Side-chain substitutions in a nanobody directed at a bacterial response regulator

The target, a bacterial response regulator, had the sequence: MTKRILIAEDDLMSSEMLATFARGKGYEVVAVLDGVELLTMLAEQQFDVIITDLMMATLDGASATEIMRMLEITTPVIALTALSADEIELVKDKFIKVYQKPCDFNALFECVSLLTGEAA

The starting binder was a nanobody with the sequence: QVQLQESGGGSVQPGGSLTLSCAASGYTDDIVLMGWFRQAPGKENEGVAAILTLIPLTTYADSVKGRFTISRDNAKDTVYLRMNSLKPEDTAIYYCASHLKNGSPLPLFDYWGQGTQVTVSS

The two are predicted to dock like this:
């Protein structure tokens, strides 16, 4: 059963690099550009893990995650962001894990593997 | 900047109905999310219902599911809360709140109305 990742990232190069790495690990990937598209996709499809940037236009990843909780969507959310450590501290409790860019993708996908391997 | 004005509050008997309105003015095209909150005397503010403006997604607190309906008139920048089967525990000041494009996630709702009183008494 192929596990599915939803990526929210408005930088197309960063999004494609992340998606390419995830597909190389055997994951199915859908990529969106902001928090509104993230929520739209979650209303239409099921995903095993979400990876989101925090700084996106229209609706940022932290706000989108808060709305997910209000909608009772429990999909694990990993933040991957250029925010400073101080800024991350303000929002980190909304996420299962926060990684600062530049991120070691091997470490990131080790986390993803644990989350998807624990889902039955 | 956005300004929010609630209306429609009042007194009703248990089992009655009221519809609250929240009219938005100012930079209303920037609104992404609108919600209703309530605060009963001596209690913390709690979320009641919320609606996204760009897609038709809604959410409700468990205590009001099936009794309350949030809706939006996009042409008039107005959000409604239709409250049916009202109970004494629904007595509170009801606030409308919003989140704008490119807003901070802390707090998620940073524009608030002045509130409208709903009283349900037997």
């Amino acid at each position: 059963m192929t596990k599915r990742i939803l990526i929210a990232e408005d930088d197309l190069m960063s999004s494609e690099m992340l998606a390419t790495f995830a597909r190389g690990k055997g994951y199915e990937v859908v990529a969106v550009l902001d928090g509104v598209e993230l929520l739209t996709m979650l209303a239409e499809q099921q995903f095993d893990v979400i990876i989101t940037d925090l700084m996106m236009a229209t609706l940022d990843g932290a706000s989108a995650t808060e709305i997910m909780r209000m909608l009772e969507i429990t999909t694990p959310v990993i933040a991957l962001t250029a925010l400073s450590a101080d800024e991350i501290e303000l929002v980190k409790d909304k996420f299962i894990k926060v990684y600062q860019k530049p991120c070691d993708f091997n470490a990131l996908f080790e986390c993803v593997s644990l989350l998807t391997g624990e889902a039955a | 900047q956005v300004q929010l004005q609630e209306s429609g509050g009042g007194s009703v008997q248990p089992g009655g109905s009221l519809t609250l309105s929240c009219a938005a003015s100012g930079y209303t095209d920037d609104i992404v999310l609108m919600g209703w909150f309530r605060q009963a005397p001596g209690k913390e503010n709690e979320g009641v219902a919320a609606i996204l403006t760009l897609i038709p997604l809604t959410t409700y607190a468990d205590s009001v599911k099936g009794r309350f309906t949030i809706s939006r008139d996009n042409a008039k920048d107005t959000v409604y809360l239709r409250m049916n089967s009202l109970k004494p525990e629904d007595t509170a000041i009801y606030y409308c709140a919003s989140h704008l494009k490119n807003g901070s996630p802390l707090p998620l709702f940073d524009y608030w109305g002045q509130g409208t009183q709903v009283t349900v008494s037997s």

The site on the target included the helical residues V36, L39, T40, A62, S63, E66, I67, M70, L71, E87, L90 and V91, together with loop residues L54 to D60, E72 and L83. Both chains are numbered sequentially, so nanobody positions follow no antibody numbering scheme. Nothing was measured: all structures and effects on binding are predictions, best read as plausible estimates. Each design was made from, and compared with, the best one so far, called the reference. The first reference was the starting nanobody, which could not be placed on the target with confidence.

Introducing L106F and D110E into CDR3 improved predicted binding. The nanobody now had a defined pose, with F106 lying against target residues A62, V91 and K94, while E110 made no lasting contact. An aromatic ring plausibly suited this largely nonpolar surface, although the substitutions were not tested separately. Both were carried forward in the new reference.

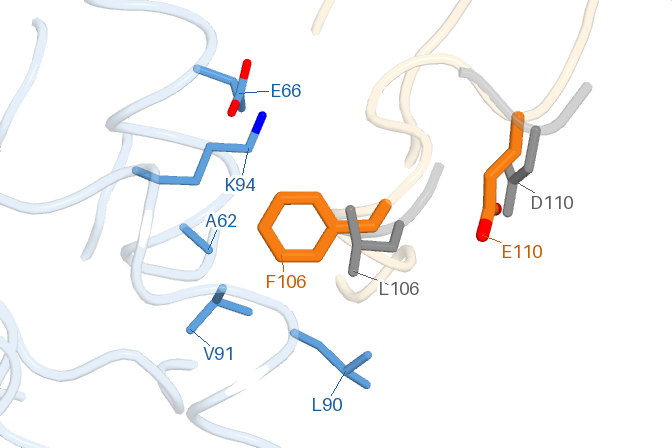
L106F and D110E near target A62, E66, L90, V91 and K94, with old side chains in gray, new ones in orange and target residues in blue. Dashes in these pictures mark polar contacts in a single prediction; some don't hold up in repeat predictions, and the text doesn't count them.

Upon substitution of L33S in CDR1 and L54V in CDR2, the complex was predicted to form far less readily. The two leucines had rested against target I67 and V36, respectively, and the variant had no reliable pose. Shortening both probably removed hydrophobic contact, but the share of each was unknown. The reference was retained.

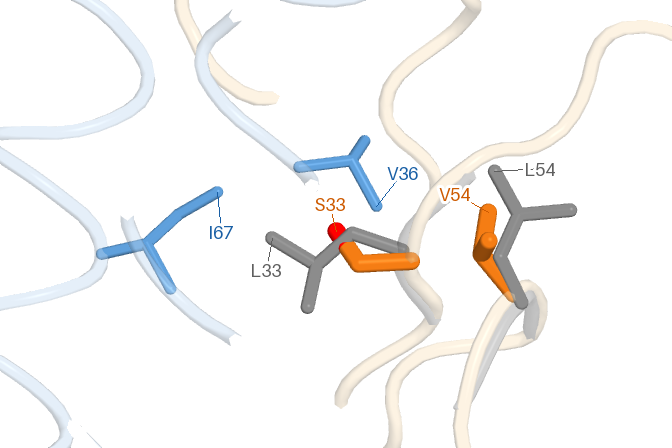
L33S and L54V beside target V36 and I67, with the variant laid onto the earlier pose.

Where L108K was made in CDR3, predicted affinity fell sharply. L108 had lain along the target helix bearing S63, E66 and I67, and with lysine the pose became uncertain. Although the acidic E66 might seem a natural partner for lysine, the result suggested that this position needed a nonpolar side chain more than a complementary charge. Leucine was kept.

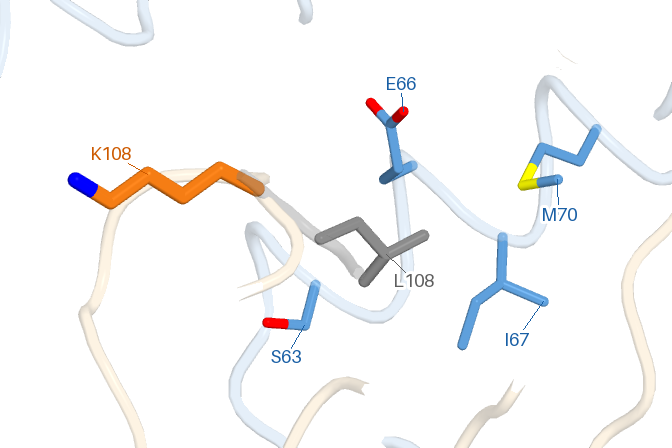
L108K with target S63, E66, I67 and M70.

Introducing L33F in CDR1 and L52N in CDR2 brought a large decline in predicted binding. The leucines had contacted target I67 and L39, respectively, and again no dependable pose emerged. The ring may have been too bulky, or the amide too polar for its aliphatic neighbor; the design could not distinguish these possibilities. Neither substitution was adopted.

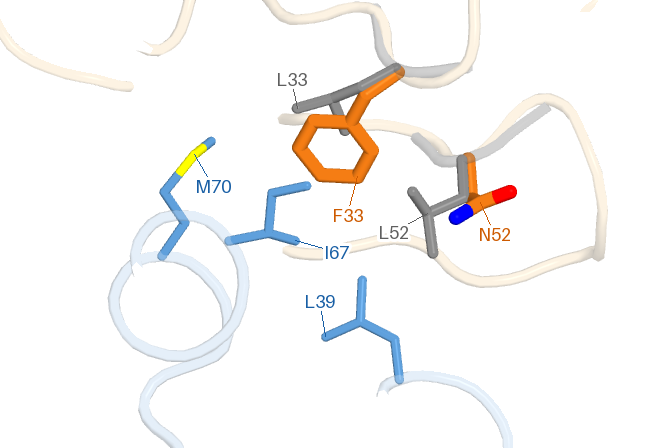
L33F and L52N near target L39, I67 and M70, with the variant superimposed on the earlier pose.

Upon substitution of P107K in CDR3, the modelled complex formed far more readily. Neither proline nor lysine touched the target consistently, so direct contact did not explain the gain. Elsewhere, binder L52, I55 and T59 gained contacts with target I67, L39 and M70, respectively, while binder P105 lost target A62 and S63, and F106 lost target K94. Removing proline's backbone constraint may have let the nanobody settle differently. This design became the reference.

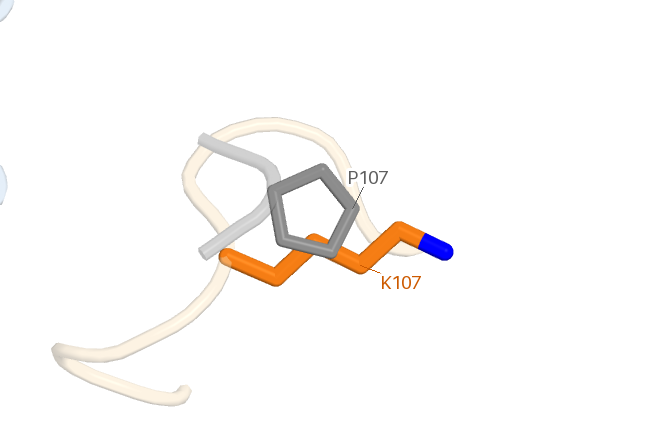
P107K, with no target residue close enough to be drawn.

Where H99N was made in CDR3, predicted affinity dropped steeply. Histidine had only grazed target L59, D60 and S63. Asparagine kept faint contact with L59 and S63 but none with D60, and binder L52 lost its contact with target I67. The smaller, neutral side chain perhaps served the acidic D60 less well, though such light contacts only partly explained so large a change. The reference stood.

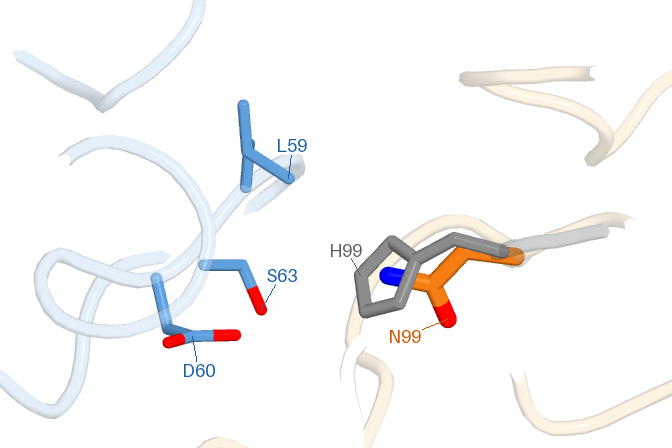
H99N with target L59, D60 and S63.

Introducing T59W in CDR2 and H99K in CDR3 gave an improvement in predicted binding. Tryptophan reproduced threonine's contacts with target M70 and L71, including a hydrogen bond to the M70 backbone. K99 went beyond histidine, packing against target L59 and S63, forming a salt bridge with D60 and hydrogen bonding to S63. Lysine's long chain and terminal charge appeared well matched to this mixed surface, although the pairing left credit uncertain. Binder L57 lost contact with target A43, and binder K65 lost its salt bridge to target E72. Both substitutions entered the reference.

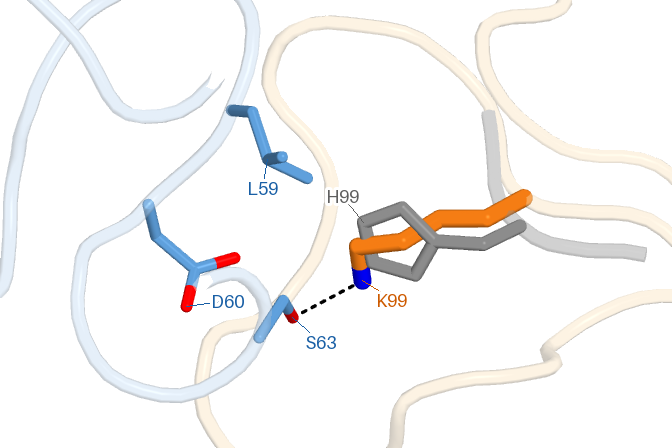
H99K with target L59, D60 and S63.

Upon substitution of W59V, the complex was predicted to form about as readily as before. Valine still lay against target M70 and L71 but could not supply the hydrogen bond to the M70 backbone. Neither that bond nor the large ring therefore seemed essential, which indirectly pointed to K99 as the source of the preceding gain. The reference kept W59.

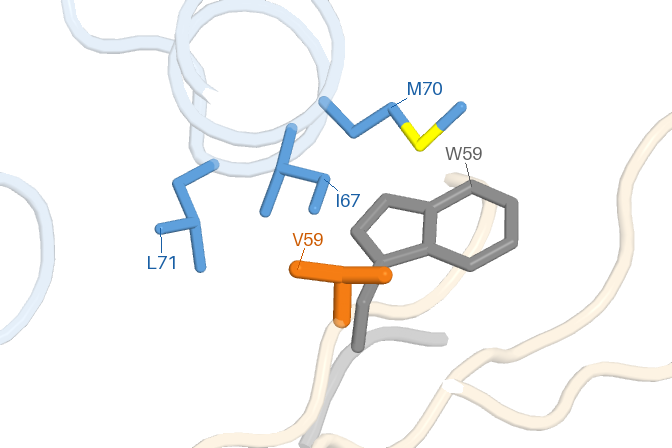
W59V with target I67, M70 and L71.

Where S104Y was made in CDR3, computed affinity fell markedly. Serine had brushed target D60 and S63, whereas tyrosine brushed only D60, and binder I55 lost its contact with target V36. The ring gained no packing and may have been difficult to accommodate without shifting the nanobody. It was not retained.

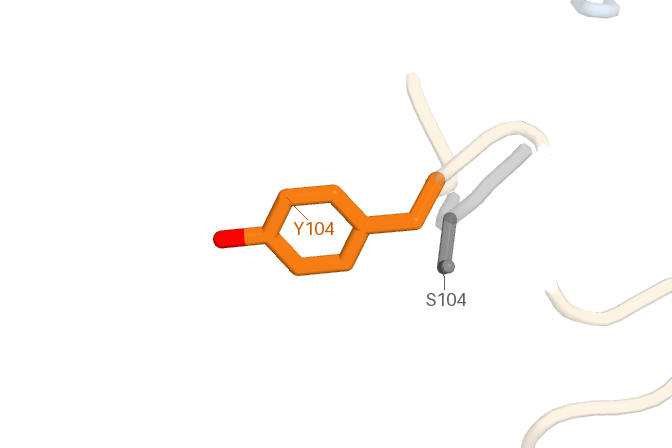
S104Y, with no target residue near enough to be shown.

Introducing L108N caused a large decline in predicted binding. Asparagine stayed against target E66 and formed a hydrogen bond to K94, but gave up leucine's contacts with S63 and I67. Binder L57 also regained target A43. As with lysine at position 108, polar chemistry apparently could not replace nonpolar packing along the helix, and the reference was unchanged.

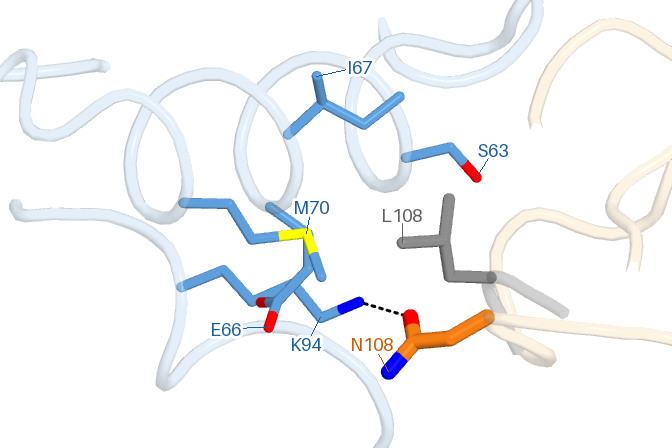
L108N with target S63, E66, I67, M70 and K94.

Upon substitution of P105T and L108H in CDR3, the modelled complex formed much less readily. P105 had rested on target M55 and D60, and L108 on target S63, E66 and I67; the variant could not be positioned reliably. Given the earlier results at position 108, losing leucine may have been enough, so the cost of P105T remained unknown. Both were discarded.

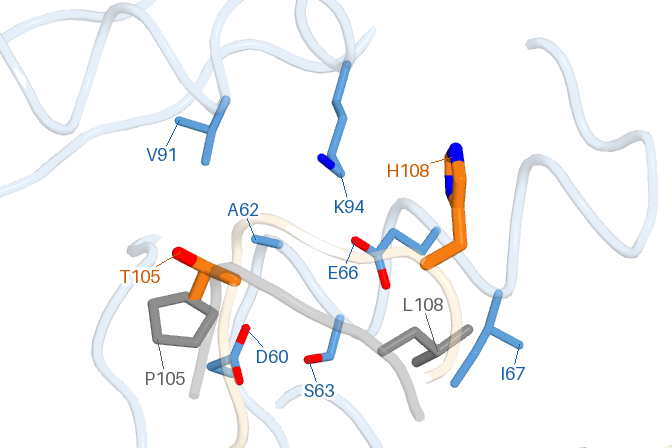
P105T and L108H with target D60, A62, S63, E66, I67, V91 and K94.

Where K99T was made, predicted affinity decreased greatly. Threonine retained only a glancing contact with target L59, losing the salt bridge to D60 and the packing and hydrogen bond with S63. Binder I55 also left target V36. Together with H99N, this suggested that short, neutral side chains lacked the reach and charge that position 99 called for. K99 stayed.

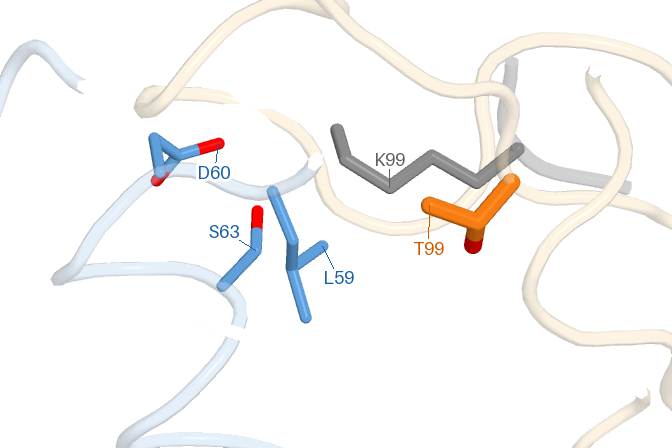
K99T with target L59, D60 and S63.

Introducing N102H and S104Y into CDR3 produced a large decline in predicted binding. N102 had hydrogen bonded to the backbone of target T58, in part through its own backbone, whereas histidine merely skimmed A57 and T58. Y104 lacked serine's light contacts with target D60 and S63, and binder K99 lost its hydrogen bond to S63. Since S104Y had been strongly unfavorable alone, the effect of N102H could not be judged. The reference was kept.

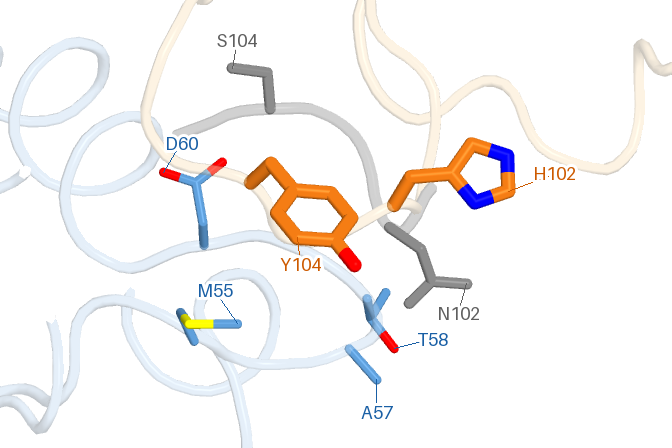
N102H and S104Y with target M55, A57, T58 and D60.

Upon substitution of A50V in CDR2 and N102G and S104G in CDR3, the complex was predicted to form more readily. Valine packed against target M70, which alanine had scarcely reached. G102 made backbone-to-backbone hydrogen bonds with target A57 as well as T58, while G104 kept serine's faint contacts with target D60 and S63. Glycine's flexibility may have helped the two loops pair, and valine may have filled a small gap, but no substitution was isolated. All three passed into the new reference.

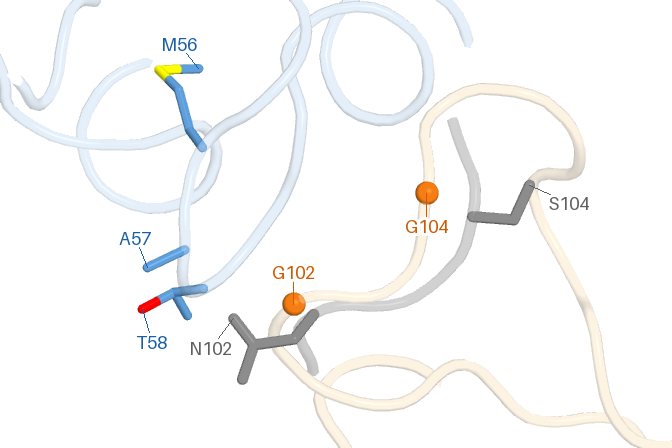
N102G and S104G with target M56, A57 and T58.

Where I55T and L57W were made in CDR2, predicted affinity declined. Isoleucine had packed against target V36, whereas threonine only brushed V36 and T40. Tryptophan contacted target L71, as leucine had, and found no new partner. Weaker hydrophobic contact at position 55 was a plausible cause, though a cost from the larger ring could not be excluded. Neither was kept.

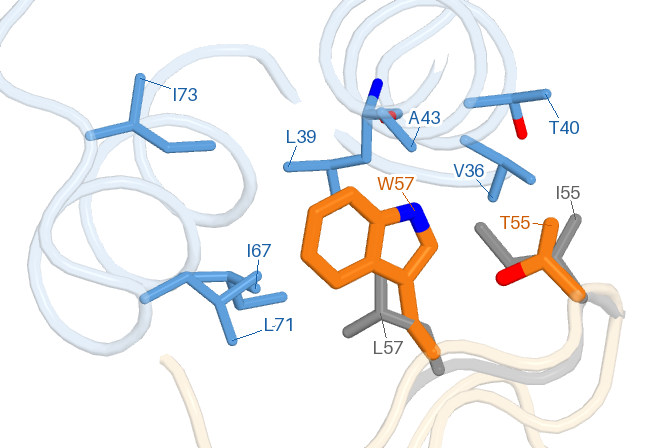
I55T and L57W with target V36, L39, T40, A43, I67, L71 and I73.

Introducing L33S in CDR1 with L52P and L57M in CDR2 led to a large decline in predicted binding. S33 hardly reached target I67, against which leucine had packed. P52 kept a faint contact with target I67 but lost that with L39, while M57 contacted target A43 in addition to L71. Binder I55 moved from target V36 to L39, binder K65 regained its salt bridge to target E72, and binder L108 reached target M70, but binder K99 lost its packing against target S63. The gains apparently did not offset thinner cover over I67 or possible distortion of CDR2 by proline. The reference remained.

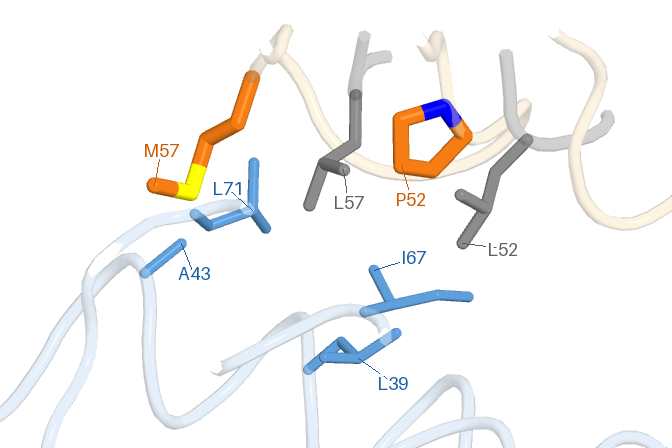
L52P and L57M with target L39, A43, I67 and L71.

Upon substitution of G104E, the modelled complex formed far less readily. Glycine had lain lightly beside target D60 and S63, but glutamate made no stable contact. Binder K99 lost its salt bridge to target D60 and hydrogen bond to S63, and binder L57 left target L71, while binder F106 gained target L54, M55 and D60. Repulsion from D60 may have contributed, although the similar result with neutral tyrosine suggested that size also mattered. Glycine was retained.

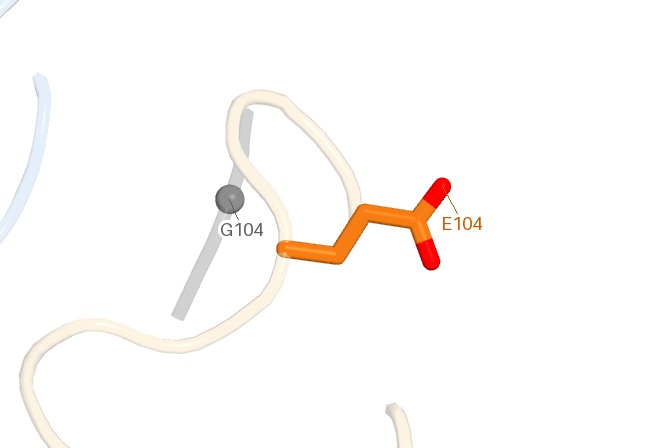
G104E, with the old binder laid onto the new pose and no target residue close enough to be drawn.

The best design overall carried A50V, T59W, H99K, N102G, S104G, L106F, P107K and D110E. It had a confidently modelled interface and was predicted to bind far better than the starting nanobody. Its sequence was: QVQLQESGGGSVQPGGSLTLSCAASGYTDDIVLMGWFRQAPGKENEGVAVILTLIPLTWYADSVKGRFTISRDNAKDTVYLRMNSLKPEDTAIYYCASKLKGGGPFKLFEYWGQGTQVTVSS

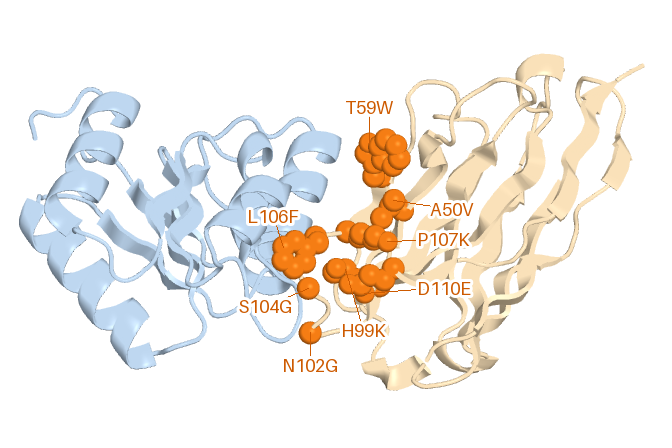
The final complex, with the target in pale blue, the binder in pale orange and side chains that differ from the start as orange spheres.

Taken together, the predictions favored a binder that covered the target's helices with nonpolar side chains. Binder L108, against target S63, E66 and I67, was the clearest case, since every polar or charged replacement fared much worse. Binder L33 met target I67, L54 and I55 met target V36, and V50, L57 and W59 covered target M70 and L71, with valine serving about equally at position 59. F106 lay against target L83, E87, L90 and V91. Several of these preferences rested on combined substitutions and were correspondingly less certain.

At the target's loop, the predictions favored a long, positively charged residue at binder position 99 to reach target D60 and S63, a residue at 102 that allowed backbone pairing with target A57 and T58, and a very small residue at 104. Binder V32, K101 and P105 added contacts with target L59, T58 and the M55 and D60 pair, respectively. Lysine was preferred to proline at 107 despite making no steady contact. The changes to avoid were polar residues at 108, short neutral ones at 99, bulky or acidic ones at 104 and, more tentatively, loss of the aliphatic side chains in CDR1 and CDR2.